The target is a HIRAN domain-containing protein from Cellulomonas, possibly just one domain of it, with this sequence: MDPSSSTRMPGRLVPAGGGHVPVRVRGFIEDAAPARAQRSERGFAVVLARTEHDVVKVVDGATVLGYLPEAWSRVIDFELWSAEQAGEPALARAVLEGARGDRDLFVMLSWGRRRA

Its binding site lies mostly on β-strands, where nonpolar side chains sit among charged ones. The binder is a nanobody, numbered sequentially rather than by an antibody scheme, and it starts as: QVQLVESGGGLVQAGGSLRLSCAASGFTSGISFTAWFRRAPGKEREFVAYIFGDSGYTEYTDSVKGRFTISRDHAKNTVSLQMNSLRPEDTAVYYCAKIVYPGPDTYFYWGQGTRVTVSA

Folding the sequences together gives this model.
């Protein structure tokens, strides 16, 4: 278990164990990132939420940071539904990477049934 | 054209060491992610370690922490996995996987694998 995954957080970690496949968040601009993301070497928590159109939004508090690609939204849909049925926010680890001022946001997920 | 070539596998006694290398070619420049996965006989492929981004952020599966180290050499465009204190349960085919962002798709490119056998 990665030591960072032992941090107590409200909600359910998706995937359990913290994920190891970076998924680029669509529609993200660096100015939307929370201050804690700038200082975190181990990443930071975001909420994944289902929408009515089978697209998963990536949320920090009241701010929508962006959306997962459609294929990845489908890969994790069951886990998000399950967290929703349990009344738990679905939490994921996210990281910023790239050139300062133009970094992308990545959500760390698991490589599921979908393979290259 | 994109290519990943693993090397460094072999037969080693328990407690020994091996160093795996993954040489990448044909990738565009961008935000790089390289990972090692392994598949033991009769099992599904499992994550071992990755190195990600300009920061070089690393993560390891729990069973290899403290024994394996992932590192990269930008000049040679290679990523290495130093495997120390090897155990029979580390026996597997080890695969390198890589993607560079932004890219044309969200799937990993995979190498052919290199076999590691750890004898008791």

No experiments are involved: all structures and binding effects are computational predictions.

At the start, the binder's CDR1 and CDR2 loops cover target P22, V95, E97 and F106, while CDR3 reaches target R24 and W111. Binder framework residues F37 and F47 rest against target H20. Each variant mutates the best binder so far, called the parent.

The first mutation, F52S, removes a CDR2 ring that lies against target P22, V95, E97 and F106. Compared with the parent, the variant shows about the same predicted affinity and is set aside. The pose shifts, serine hydrogen-bonds to target E97, and binder F33 picks up target E97, F106 and M108, which may compensate for the missing ring.

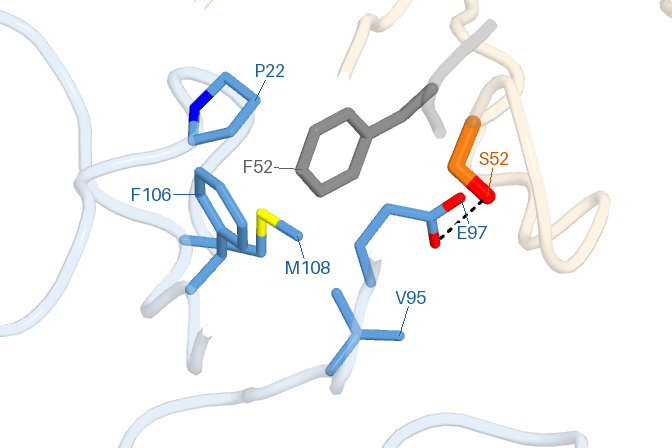
F52S with target P22, V95, E97, F106 and M108; the old side chain is gray, the new one orange and target residues blue. The close-ups each come from a single predicted structure, whose polar contacts are dashed; the description keeps to bonds found in a majority of the models.

T106L changes a CDR3 threonine that only grazes target W72 and W111. The mutation is predicted to weaken binding. No reliable pose emerges, and such light original contacts do not explain the loss.

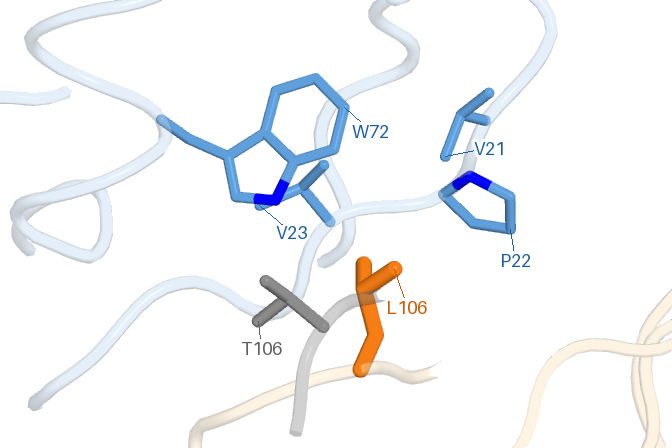
T106L with target V21, P22, V23 and W72.

F52W enlarges the ring that sits on target P22, V95, E97 and F106. Against the parent, the computed outcome is strongly negative. The binder cannot be placed with confidence, perhaps because the indole is too bulky for this spot.

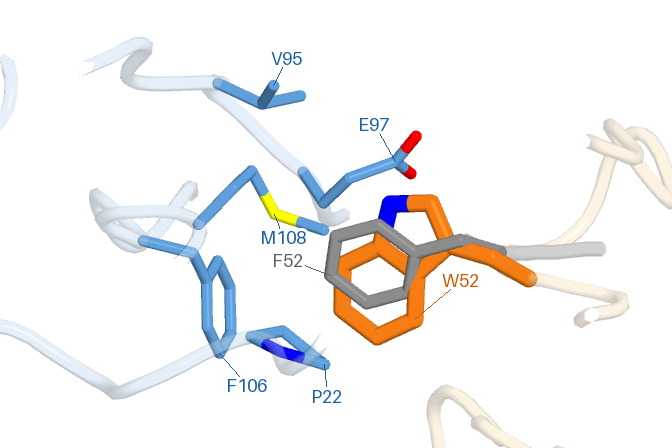
F52W with target P22, V95, E97 and F106.

F52I puts a branched aliphatic side chain in place of that same ring. Predicted binding drops sharply, again without a dependable pose. Since serine is tolerated, shape seems to matter more than hydrophobicity: phenylalanine fits and a small residue allows rearrangement, whereas isoleucine and tryptophan may do neither.

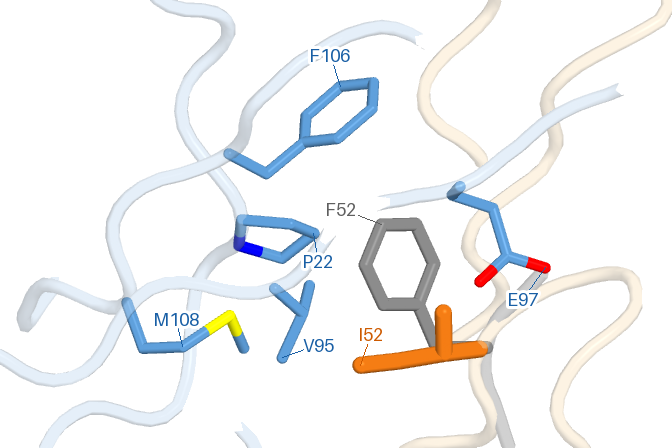
F52I with target P22, V95, E97 and F106.

G53N adds a side chain to a CDR2 glycine that brushes target E97. According to the prediction, the binder becomes worse at holding the target, and its placement is uncertain. The loop may need glycine's small size or backbone freedom.

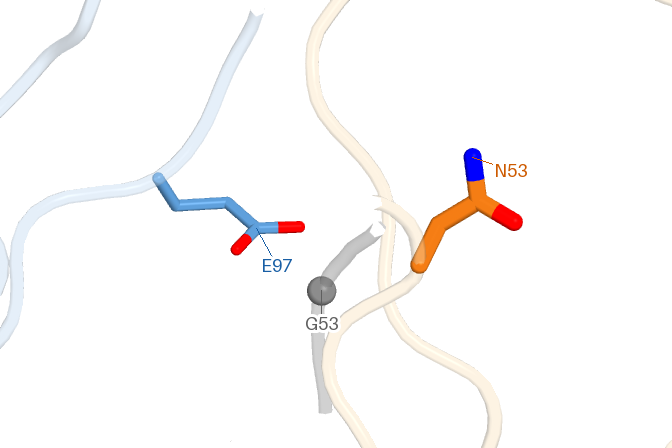
G53N with target E97.

D54L and S55G together alter two CDR2 residues that make backbone hydrogen bonds to target E97, with S55 adding one from its side chain. The variant shows essentially no change in predicted affinity and is not kept. L54 retains its backbone bond and meets target G98, while G55 has no lasting contact. Binder D105 also gains a salt bridge to target R26, so gains and losses may cancel.

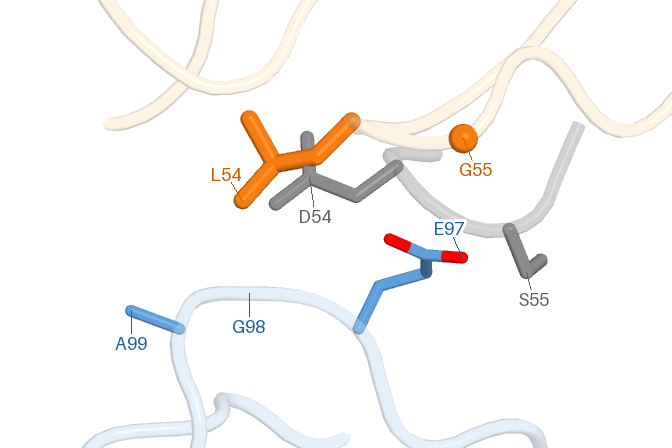
D54L and S55G with target E97, G98 and A99.

E59I removes a CDR2 salt bridge to target R93, and its companion F108L replaces a CDR3 ring lying on target V21 and W111. The pair is predicted to weaken binding greatly, leaving no trustworthy pose. Losing either the charge pair or the aromatic packing could be responsible.

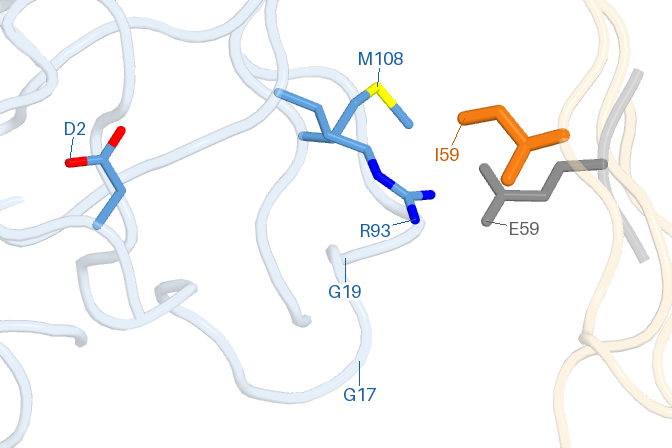
E59I with target G17, G19, R93 and M108.

D54M replaces the aspartate whose contact is a backbone hydrogen bond to target E97. The computed outcome is positive, and this variant becomes the parent. Methionine keeps the bond and lies against target G98 and A99. A backbone bond can survive a change of side chain, so the likely gain is extra packing, perhaps helped by removing a negative charge near target E97.

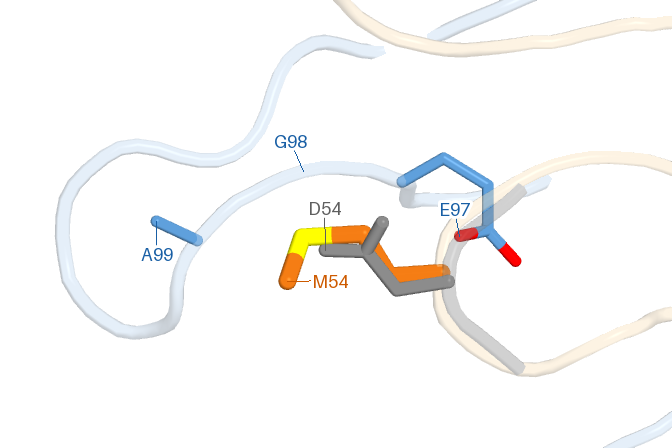
D54M with target E97, G98 and A99.

F108Y adds a hydroxyl to the ring touching target V21 and W111. Predicted binding rises, and the mutation is carried forward. Tyrosine stays on target W111 and hydrogen-bonds to target W72, while binder F37 and I99 also close in on W111. The hydroxyl probably supplies a polar anchor while the ring goes on packing.

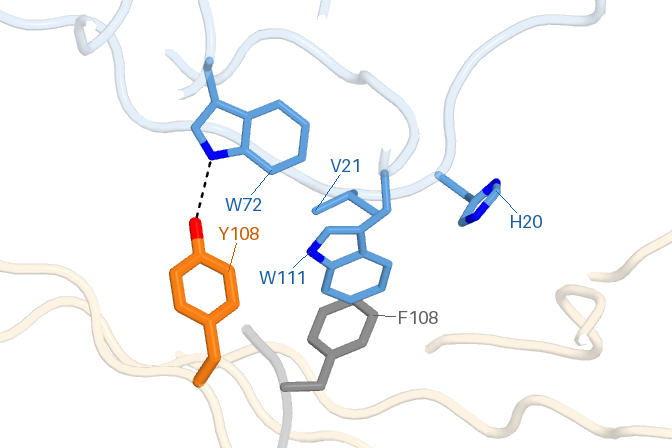
F108Y with target H20, V21, W72 and W111.

Y108I exchanges that tyrosine, with its hold on target W72 and W111, for an aliphatic residue. According to the prediction, the binder becomes far worse at holding the target. Isoleucine makes no stable contact, suggesting that this position needs the reach and flat face of a ring.

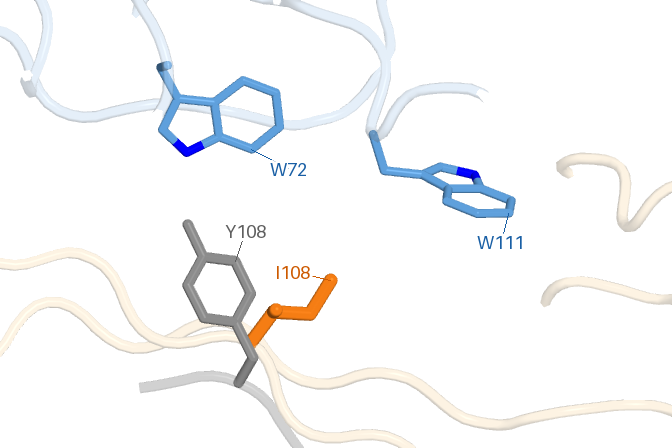
Y108I with target W72 and W111.

F52S returns alongside Y57P. In the parent, F52 covers the patch around target P22 and F106, and its CDR2 neighbor Y57 hydrogen-bonds to target R93 and the backbone of target R42. The variant shows a large loss of predicted affinity and has no reliable pose. Proline, which restricts the backbone, is the likelier culprit, although F52S was tolerated alone only in an earlier parent.

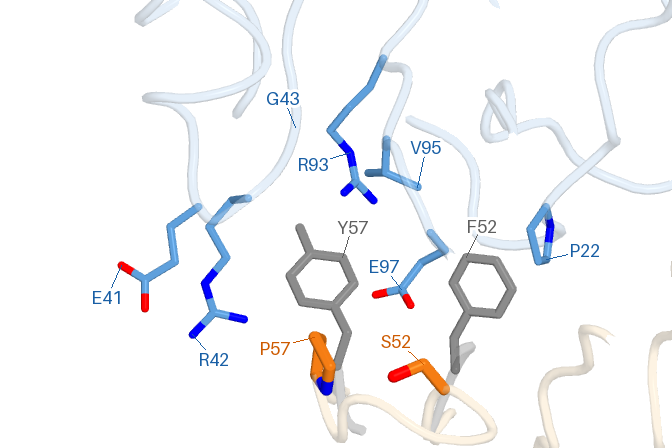
Y57P and F52S, laid onto the earlier design's pose, with target P22, R42, R93, V95 and E97.

Y57L and Y101W replace two tyrosines. Y57 engages target R42 and R93, while Y101 in CDR3 lies on target R24 and F106 and hydrogen-bonds to the backbone of target P22. Together they improve modelled binding, and both enter the parent. L57 rests on target R42, W101 spans target P22, R24 and F106, and binder Y50 gains a hydrogen bond to target R93. The broader indole plausibly suits this proline, arginine and phenylalanine surface, but neither mutation can be credited alone.

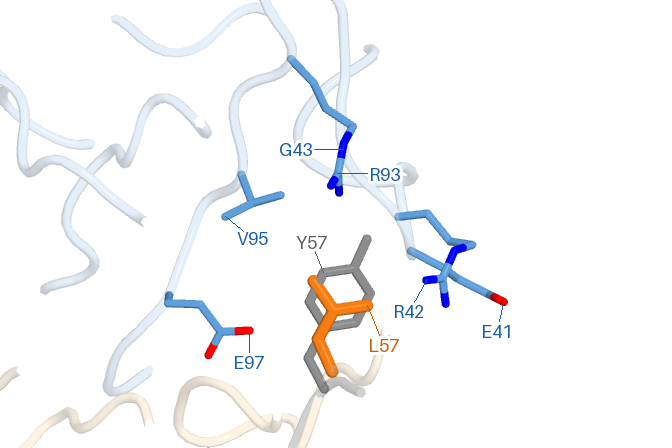
Y57L with target E41, R42, G43 and R93.

L57Y restores tyrosine beside target R42, while W101L takes the indole off target P22, R24 and F106. Relative to the parent, the computed result is strongly negative. Y57 touches target R42, G43 and V95, but L101 no longer reaches target R24, and binder Y50 and T58 lose hydrogen bonds. The smaller residue at 101 is a plausible cause, though the two mutations are not separated.

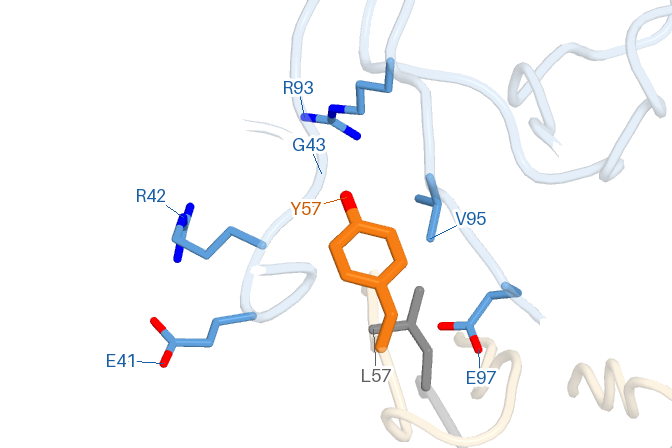
L57Y with target R42, G43, R93 and V95.

S55K replaces the serine that holds target E97 through both backbone and side chain. Predicted binding stays level, and the parent is retained. Lysine keeps the backbone bond and lies along target E97 without forming a salt bridge. Nearby opposite charges need not pair, and here new packing may simply offset the lost hydrogen bond.

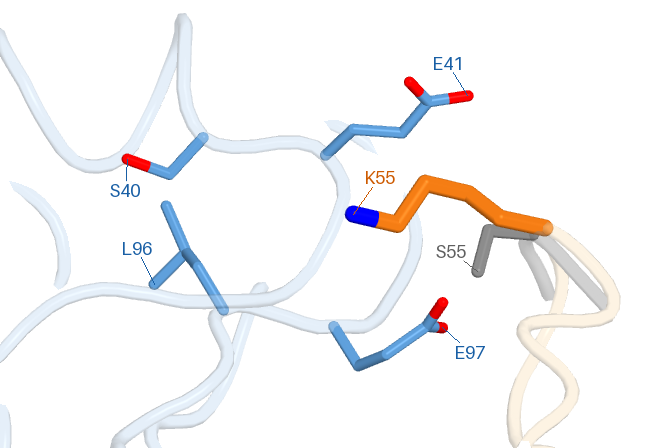
S55K with target S40, E41, L96 and E97.

L57K and T58W change two CDR2 neighbors that contact target R42, the first by packing and the second by a backbone hydrogen bond. The prediction makes this binder worse at holding the target. W58 keeps the bond, while K57 turns to target V95 and forms a salt bridge with target E97. That bridge may not repay the packing lost at target R42 and between binder F37 and target H20, or the tryptophan may carry its own cost.

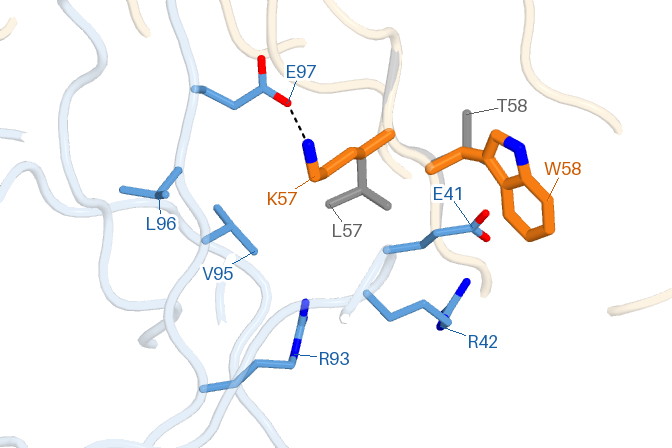
L57K and T58W with target R42, R93, V95 and E97.

G103P alters a CDR3 glycine whose backbone hydrogen-bonds to target R24. Compared with the parent, the variant shows a loss of predicted affinity. Proline has no persistent contact, and binder P104 also loses its backbone bond to target R24. The rigid ring probably disfavors the loop shape that supports both bonds.

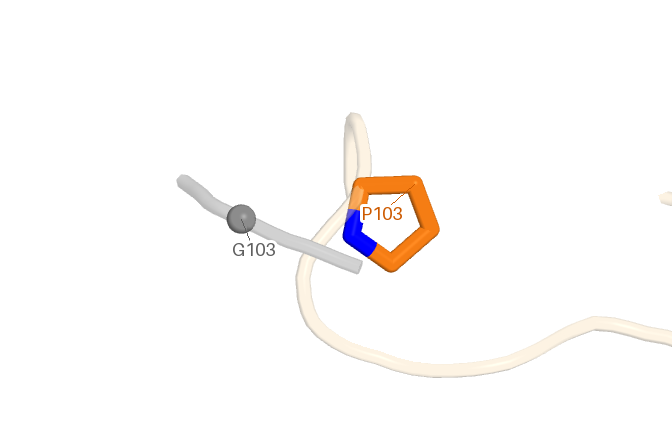
G103P, with the old binder laid onto the new pose and no target residue near enough to draw.

I31H replaces a CDR1 isoleucine resting on target G98 and F106. The mutation is expected to weaken binding. Histidine stays on target F106 and hydrogen-bonds to target D104, but leaves target G98. Polar groups must shed water to pair, so the new bond may be worth less than the nonpolar fit it replaces.

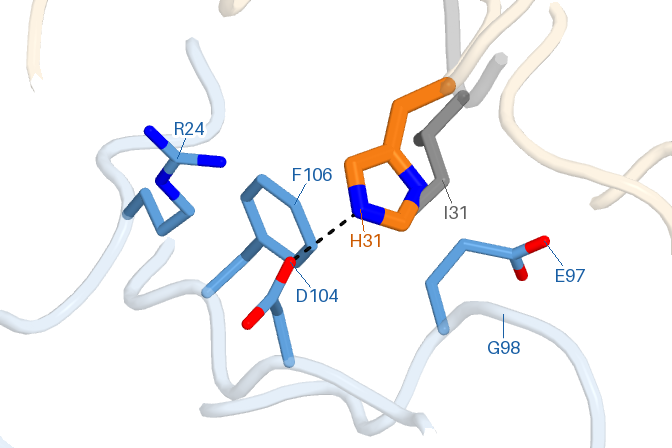
I31H with target G98, D104 and F106.

F33M and W101E remove two rings from target P22, with W101 also covering target R24 and F106. The computed outcome is strongly negative for binding. The pose shifts, M33 touches target H20 and P22, and E101 hardly reaches target R24. Lost aromatic surface is a likely reason, though each mutation's share is unknown.

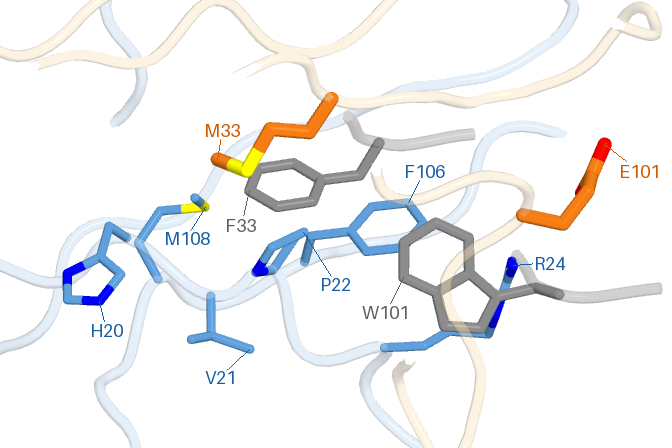
F33M and W101E with target H20, P22, R24 and F106.

W101D alone swaps the indole on target P22, R24 and F106 for a short acid. Predicted binding drops steeply. Aspartate does form a salt bridge with target R24, but the pose moves and binder Y50 and G103 lose their hydrogen bonds. A charge pair apparently cannot replace broad packing at this position.

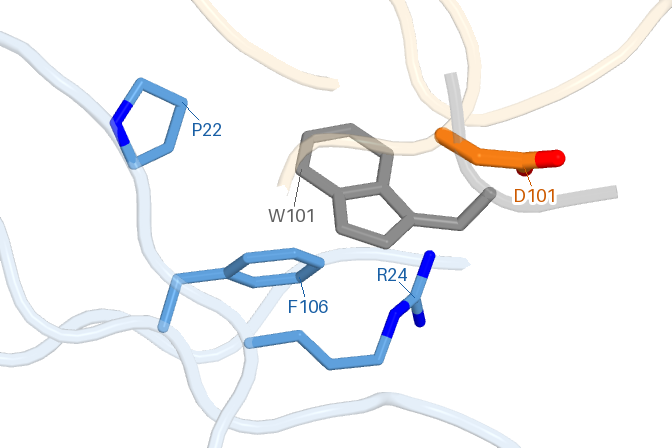
W101D with target P22, R24 and F106.

The best design overall carries D54M, Y57L, Y101W and F108Y, and is predicted to bind far better than the start, with a confidently modelled interface. Its sequence is: QVQLVESGGGLVQAGGSLRLSCAASGFTSGISFTAWFRRAPGKEREFVAYIFGMSGLTEYTDSVKGRFTISRDHAKNTVSLQMNSLRPEDTAVYYCAKIVWPGPDTYYYWGQGTRVTVSA

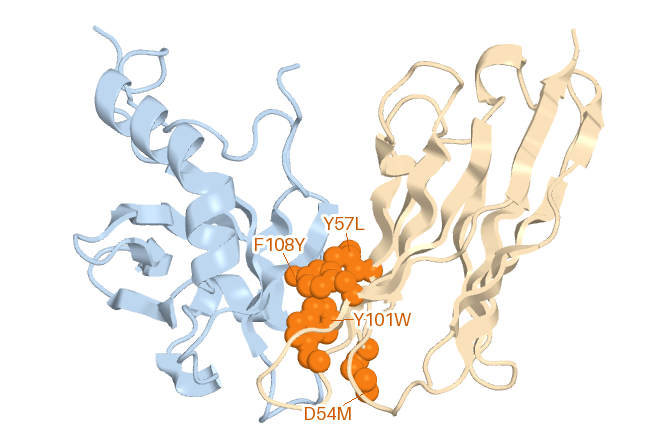
The final complex, with the target pale blue, the binder pale orange and side chains that differ from the start as orange spheres.

The predictions favor a binder that covers this target's strands with well-fitted rings. Binder F33, F52 and W101 gather around target P22, with the latter two also on target F106, and position 101 does best with a broad aromatic that reaches target R24. At binder 108, tyrosine is favored, packing on target W111 while bonding to target W72. Nonpolar I31 and M54 suit the loop at target G98, and binder F37, F47 and Y50 surround target H20.

Around this packing, the favored design keeps a polar network: binder M54 and S55 bond to target E97, binder Y50 and E59 to target R93, binder T58 and E59 to target R42, and the backbone of binder G103 and P104 to target R24. Leucine serves at binder 57, though its separate contribution is untested.

The predictions argue against isoleucine or tryptophan at binder 52, aliphatic residues at 108, acids at 101, histidine at 31, leucine at 106, and replacing glycines 53 and 103 with asparagine and proline respectively. Above all, they favor adding contacts while preserving existing packing, since a new salt bridge or hydrogen bond obtained at its expense brings no predicted gain here.